Q: A phenylalanine sits on a strand of the target, lipoate--protein ligase from Chloroflexota, with charged residues nearby. What does a helical minibinder need to fit there?

The target sequence is MKTATLTRKIPGGKLVRLDLTYSDHIESAKITGDFFLHPEDTLEALVAVIQGTALPINPTALTAKLEQVLADNNAQLIGASPADLVAILQEALT

The starting binder is SIIEMMKIASELMDLFGSDDPKDREKGRQIVKNASPEDLETLLKLFERAGRYERYKKIFDEILNQ

A model of the two together, with the target as the first chain:
């Protein structure tokens, strides 16, 4: 079981922090930062998709899944994008 | 709307985090022109981002001038 913490300023966006535990898959994930998400309960759905994702991640597939979560929840994410989150996630897991 | 208020909250973080005096003045004017209701909504949004005390202090300093 490994841990990773990574904080990044998204170009044109906000500060995002990821706190992860992982093995051959992501065991737990926490996403915090200066972004806004409405409805805010959508964050739990984004985290649920990230948790259980096998390593190495497929960035395109994971981004598409997170985009679908936003669409399914009629959600807006302000200051970050699913692609941004996946890029930070991939960096943290390297 | 709440989305509009989230966009304003996001903008204020940029403006008050900037080194440019023009950005800080723009942020000050947004606060001065906001309704008390809008200011309370902004503070609730900052609270969810863990920034309540910082922005409460900023708002109070601007409005007590």
């Amino acid at each position: 079981m490994k841990t990773a913490t990574l904080t990044r300023k998204i170009p044109g966006g906000k500060l995002v922090r990821l706190d992860l535990t992982y093995s051959d898959h992501i065991e737990s994930a926490k996403i915090t930062g200066d972004f806004f998400l409405h409805p805010e309960d959508t964050l739990e759905a984004l985290v649920a998709v990230i948790q259980g994702t096998a390593l190495p991640i497929n960035p395109t597939a994971l981004t598409a899944k997170l985009e679908q979560v936003l669409a399914d929840n009629n959600a807006q994410l302000i200051g970050a994008s699913p692609a941004d989150l996946v890029a930070i996630l991939q960096e943290a897991l390297t | 709307s709440i989305i509009e208020m989230m966009k304003i909250a996001s903008e204020l973080m940029d403006l008050f985090g900037s080194d440019d005096p023009k950005d800080r003045e723009k942020g000050r004017q947004i606060v001065k022109n906001a309704s008390p209701e809008d200011l309370e909504t902004l503070l609730k949004l900052f609270e969810r981002a863990g920034r309540y005390e910082r922005y409460k202090k900023i708002f109070d300093e601007i409005l007590n001038q």

A: The structures and outcomes here are all computed, not measured, and may be mistaken. In the starting model, the binder's first helix lies against target F36, H38, I78 and K14, while its third and fourth helices reach target E40 and D34.

Q: Binder S10, in the first helix, hydrogen-bonds to target K14 and touches F36. What does S10M do?

A: It ranks about the same, so serine stays. Methionine rests against target K14, F36, I78 and G79, and that packing may offset the lost hydrogen bonds.

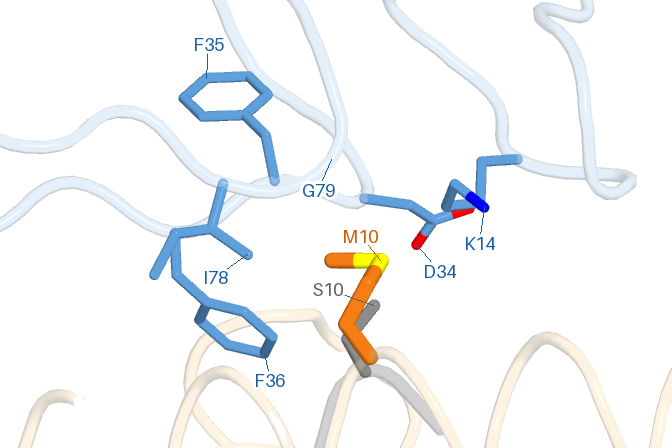
S10M, with the old side chain gray, the new one orange, and target residues including K14, F36 and I78 blue. Throughout, dashed lines are the polar contacts of just the one model drawn; some don't hold up in repeat predictions, and the text doesn't count them.

Q: Binder M6 lies against target F36, H38 and I78, binder A9 touches F36, and binder R51 pairs with target D34. What about M6I/A9N/R51Q?

A: This variant underperforms badly in silico, with no reliable binding pose. A branched or polar side chain may fit poorly beside F36, but the mutations can't be judged separately.

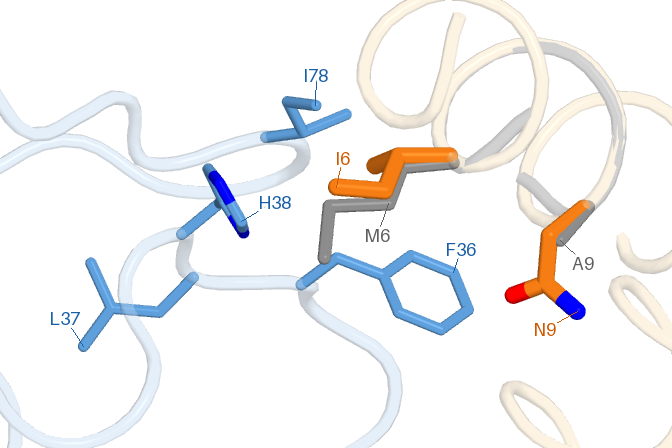
M6I and A9N overlaid on the earlier pose, near target F36, H38 and I78.

Q: And M13Q/K26R/K44E? Binder M13 touches target D34 and F36, while binder K26 and K44, in the second and third helices, make no lasting contact.

A: The predicted effect is positive, making this the best design so far. Q13 keeps the F36 contact and hydrogen-bonds to target K14 and the D34 backbone. Binder M6 also gains target L37, and binder F46 meets F36. An amide plausibly suits this polar rim, though no variant isolates it.

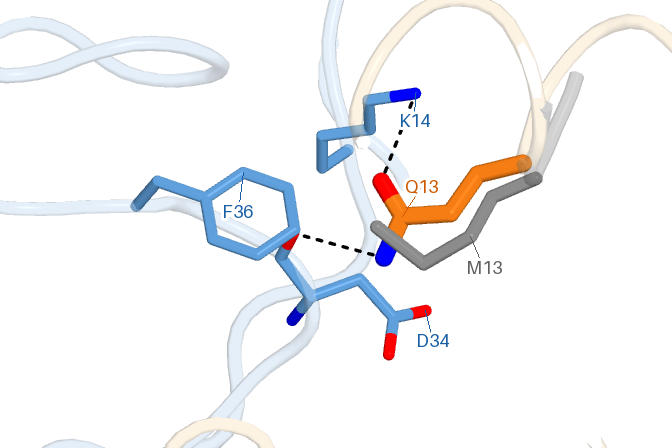
M13Q beside target K14, D34 and F36.

Q: Building on that, M6Q/S10N/R51S changes the methionine against target F36, L37, H38 and I78, the serine bonded to target K14, and the arginine paired with target D34. How does it fare?

A: It ranks far worse and can't be placed with confidence. A polar glutamine in the methionine's largely hydrophobic niche is one possible cause.

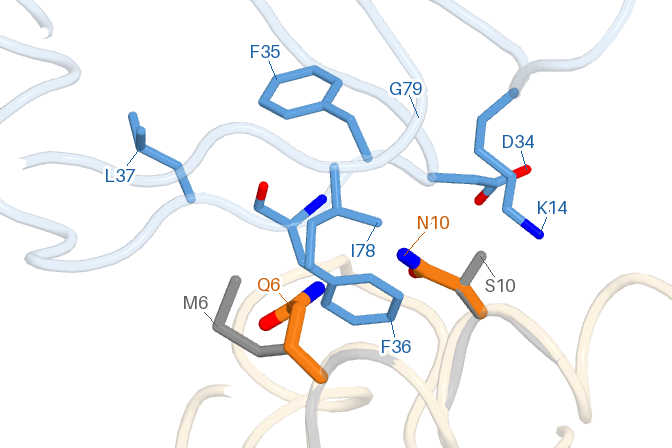
M6Q and S10N on the earlier pose, with target K14, F36 and I78.

Q: Binder G17, in the first helix, has no stable contact with the target. Does G17D matter?

A: The predicted effect is neutral, and glycine stays. Aspartate finds no partner, and binder Q13 loses its hydrogen bond to target K14, suggesting that bond is dispensable.

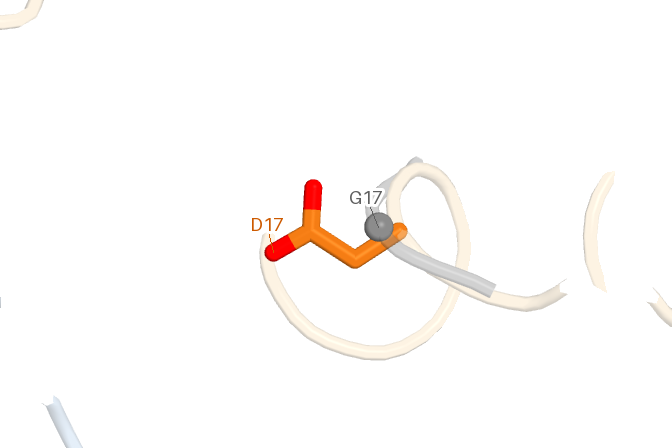
G17D, with no target residue close enough to draw.

Q: Binder M6, A9 and the third helix's L45 all touch target F36. What happens with M6W/A9Y/L45A?

A: It is predicted to weaken binding greatly, and no dependable pose emerges. Two large rings may crowd F36 while alanine withdraws support from it.

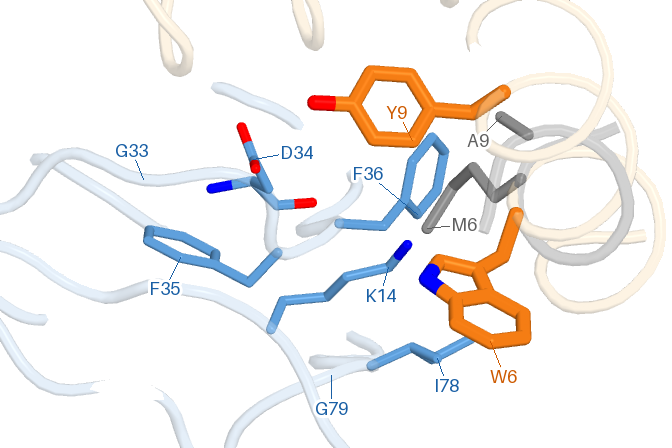
M6W and A9Y near target K14, F36 and I78.

Q: A9L/D14E/R48I alters the alanine beside target F36 and two salt bridges, binder D14 to target K14 and binder R48 to target E40. The result?

A: A strongly negative predicted effect, with the pose uncertain. Isoleucine can't form a salt bridge, and leucine may be too large for the alanine's space.

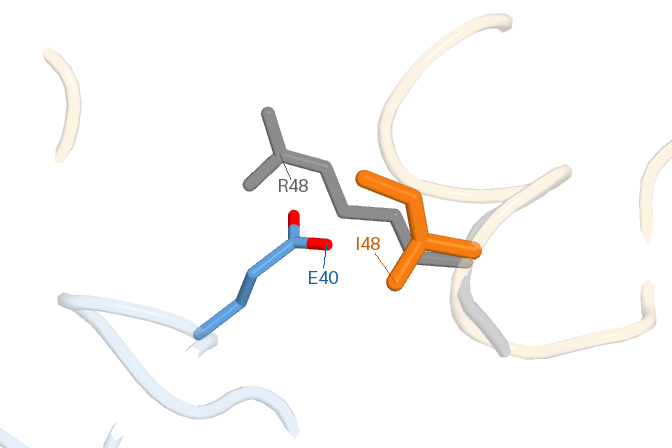
R48I superimposed on the earlier pose, beside target E40.

Q: Binder F46, in the third helix, leans on target F36. What about F46W?

A: The ranking hardly moves, so phenylalanine stays. Tryptophan only grazes F36, and the binder loses contacts from M6 to target L37 and L45 to F36, plus Q13's hydrogen bond to target K14. Binder R51 gains hydrogen bonds to the target backbone at G33 and D34, which perhaps compensates.

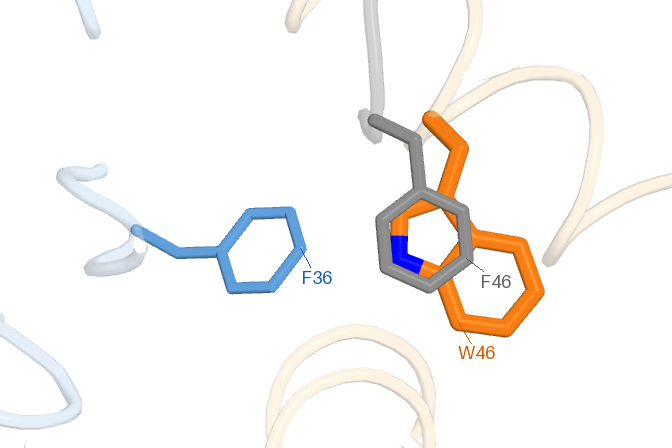
F46W next to target F36.

Q: What does R51S do alone, given that this fourth-helix arginine forms a salt bridge with target D34?

A: It outperforms by a wide margin in silico and becomes the best design so far. Serine makes no persistent target contact, so the contacts don't explain the gain. An exposed salt bridge can cost as much in desolvation and lost flexibility as it returns. The result also suggests that M6Q/S10N/R51S suffers from its other mutations.

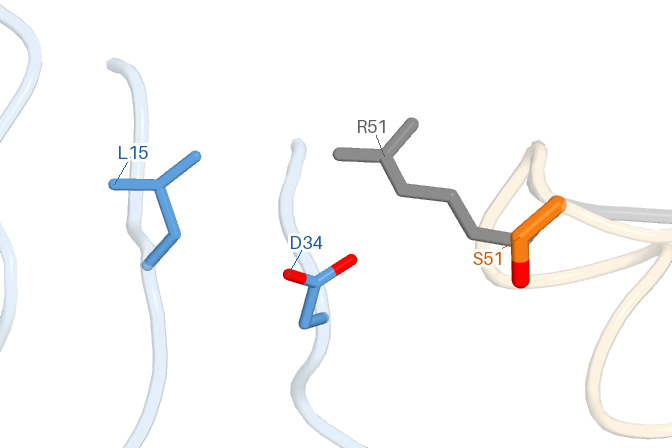
R51S with target L15 and D34.

Q: With S51 carried forward, how about K7R/L45E/R48H? Binder K7 brushes target I78, while binder L45 and R48 meet target F36 and E40 respectively.

A: It is expected to reduce affinity sharply, and the model settles on no clear pose. A likely contributor is glutamate's charge beside the nonpolar ring of F36.

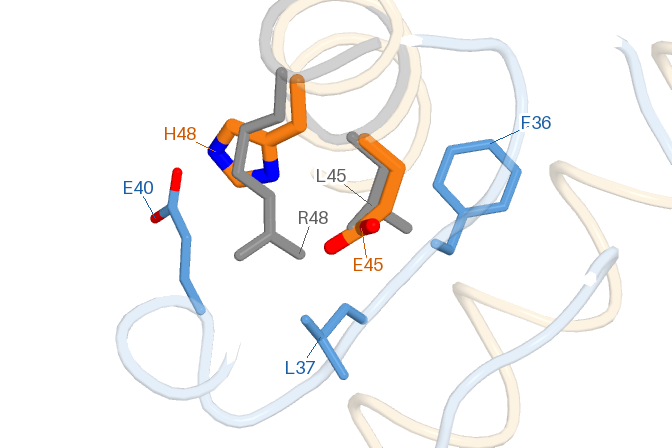
R48H and L45E laid over the earlier pose, near target F36, L37 and E40.

Q: M6E/Q13M/A49I changes the methionine against target F36 and I78, the glutamine bonded to target K14 and D34, and a third-helix alanine skimming target G33 through F36. How does it rank?

A: Far worse, with no trustworthy pose. Burying a charge at binder position 6 could be costly, as could losing the glutamine's bonds or crowding the strand with isoleucine.

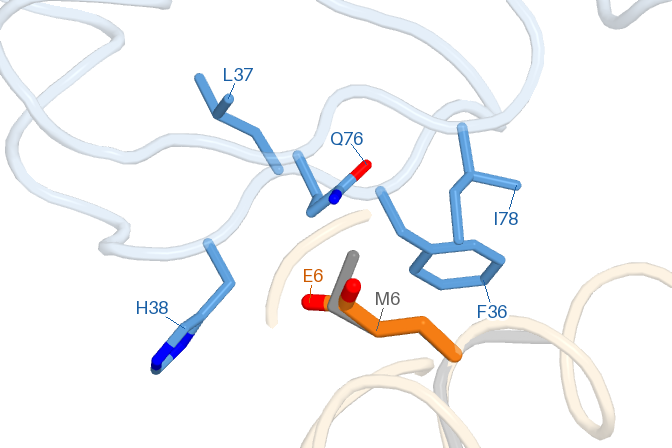
M6E on the earlier pose, among target F36, L37, H38 and I78.

Q: And A9G/D14V/R48Q, where the old residues meet target F36, K14 and E40 respectively?

A: It underperforms heavily in silico. G9 scarcely reaches F36, V14 only brushes target G12 and K14, and Q48 touches E40 without a charge pair. Losing both salt bridges probably matters, and glycine and valine are also poor helix formers.

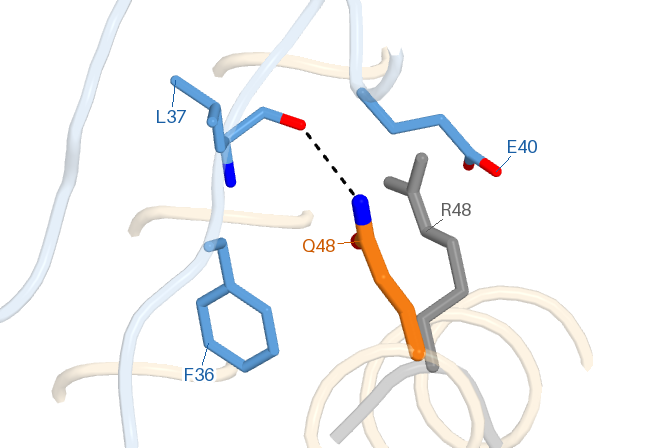
R48Q near target F36, L37 and E40.

Q: Binder A9, Q13 and L45 surround target F36, with Q13 also bonded to target K14 and D34. What does A9I/Q13K/L45M do?

A: Binding is predicted to weaken markedly, and the placement is unresolved. Lysine may be repelled by K14, and isoleucine may clash with F36.

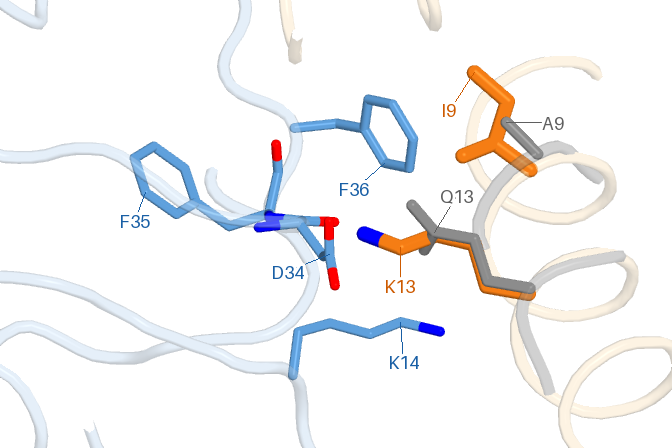
Q13K and A9I overlaid on the earlier pose, by target K14, D34 and F36.

Q: What about R48H alone, replacing the third-helix arginine that pairs with target E40?

A: It ranks worse, so arginine stays. Histidine still touches E40 and hydrogen-bonds to it, but the salt bridge is gone. Since histidine is shorter and mostly neutral, this suggests that charge and reach matter here.

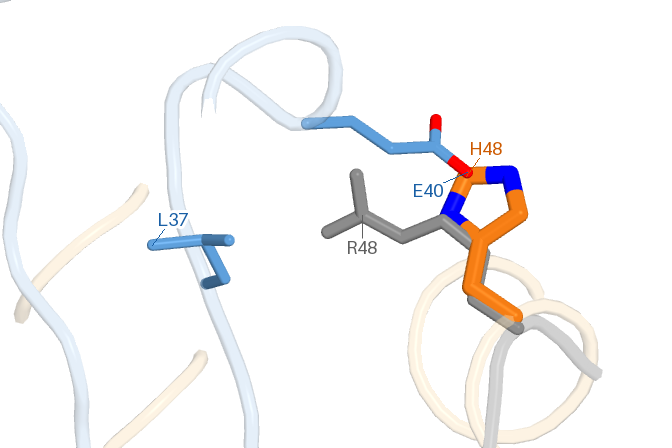
R48H beside target L37 and E40.

Q: A9L/Q13V/R48Y replaces the alanine on target F36, the glutamine bonded to target K14 and D34, and that same arginine. What is predicted?

A: A large negative effect, without a credible pose. Valine's side chain can't hydrogen-bond, tyrosine lacks positive charge, and leucine adds bulk, so any of them could contribute.

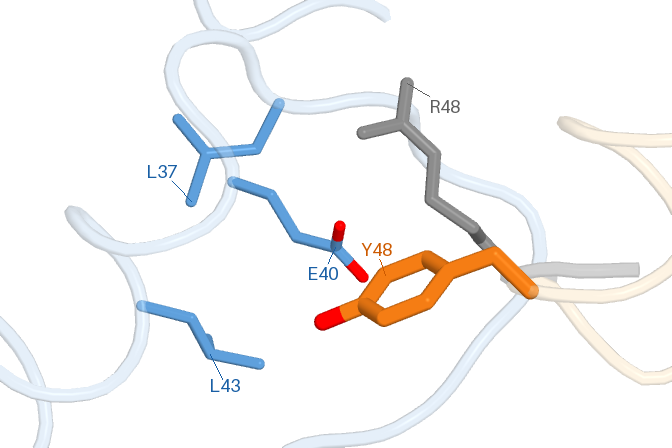
R48Y set on the earlier pose, with target L37, E40 and L43.

Q: In the first helix, binder I2 touches target H38, binder K7 grazes target I78, and binder D14 pairs with target K14. How does I2V/K7Y/D14E do?

A: It ranks far worse. Yet V2 still touches H38, E14 keeps the salt bridge, and Y7 rests on I78 and hydrogen-bonds to target Q76. These contacts don't account for the drop.

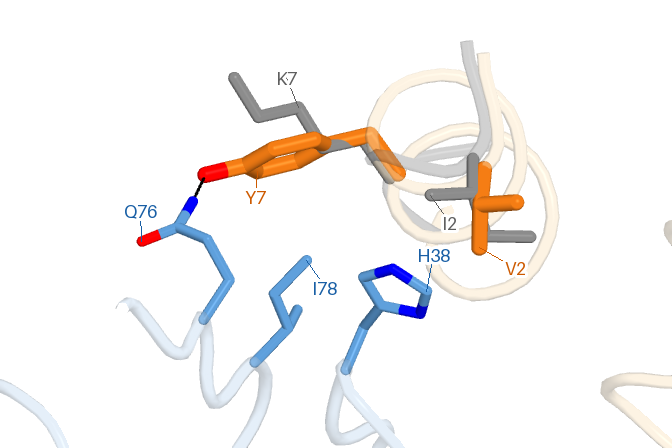
K7Y and I2V near target H38, Q76 and I78.

Q: And Q13R alone, at the glutamine that touches target F36 and bonds to K14 and the D34 backbone?

A: It is expected to reduce affinity substantially, and no convincing pose remains. A long, positive side chain probably sits badly beside target K14, which would also fit the variant containing Q13K.

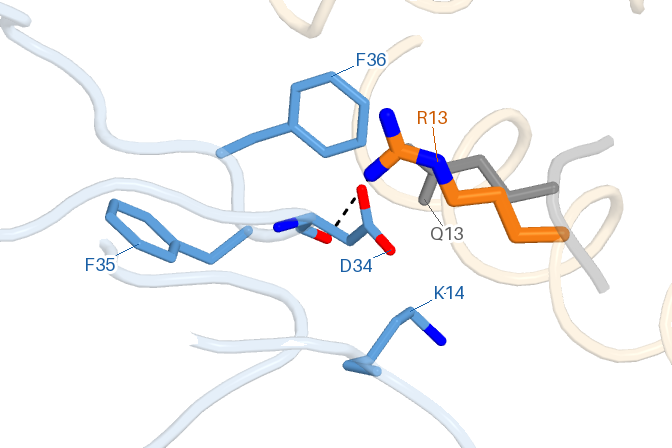
Q13R with target K14, D34 and F36.

Q: Which design is best overall?

A: The one carrying M13Q/K26R/K44E/R51S, which ranks far better than the start and has a confidently predicted interface.

Its sequence is SIIEMMKIASELQDLFGSDDPKDRERGRQIVKNASPEDLETLLELFERAGSYERYKKIFDEILNQ

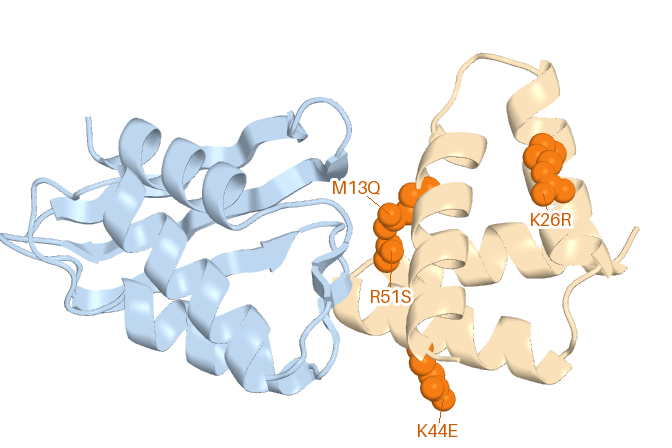
The whole final complex, target pale blue and binder pale orange, with side chains that differ from the start as orange spheres.

Q: So what does this target want from a binder?

A: The predictions favor a snug nonpolar surround for target F36, made by binder M6, a small A9, L45 and F46, with binder I2 and I3 covering target H38. At the rim they favor a neutral hydrogen-bonding Q13 by the target's D34 backbone, an acidic D14 facing target K14, and a positive R48 facing target E40. Binder position 10 accepts serine or methionine, and position 51 does better with serine than with a salt-bridging arginine.

They disfavor arginine at binder position 13 and histidine at 48. They also appear to disfavor polar or charged residues at 6 and 45 and extra bulk at 9, though that evidence comes only from combined mutations. Added contacts alone don't guarantee a better prediction.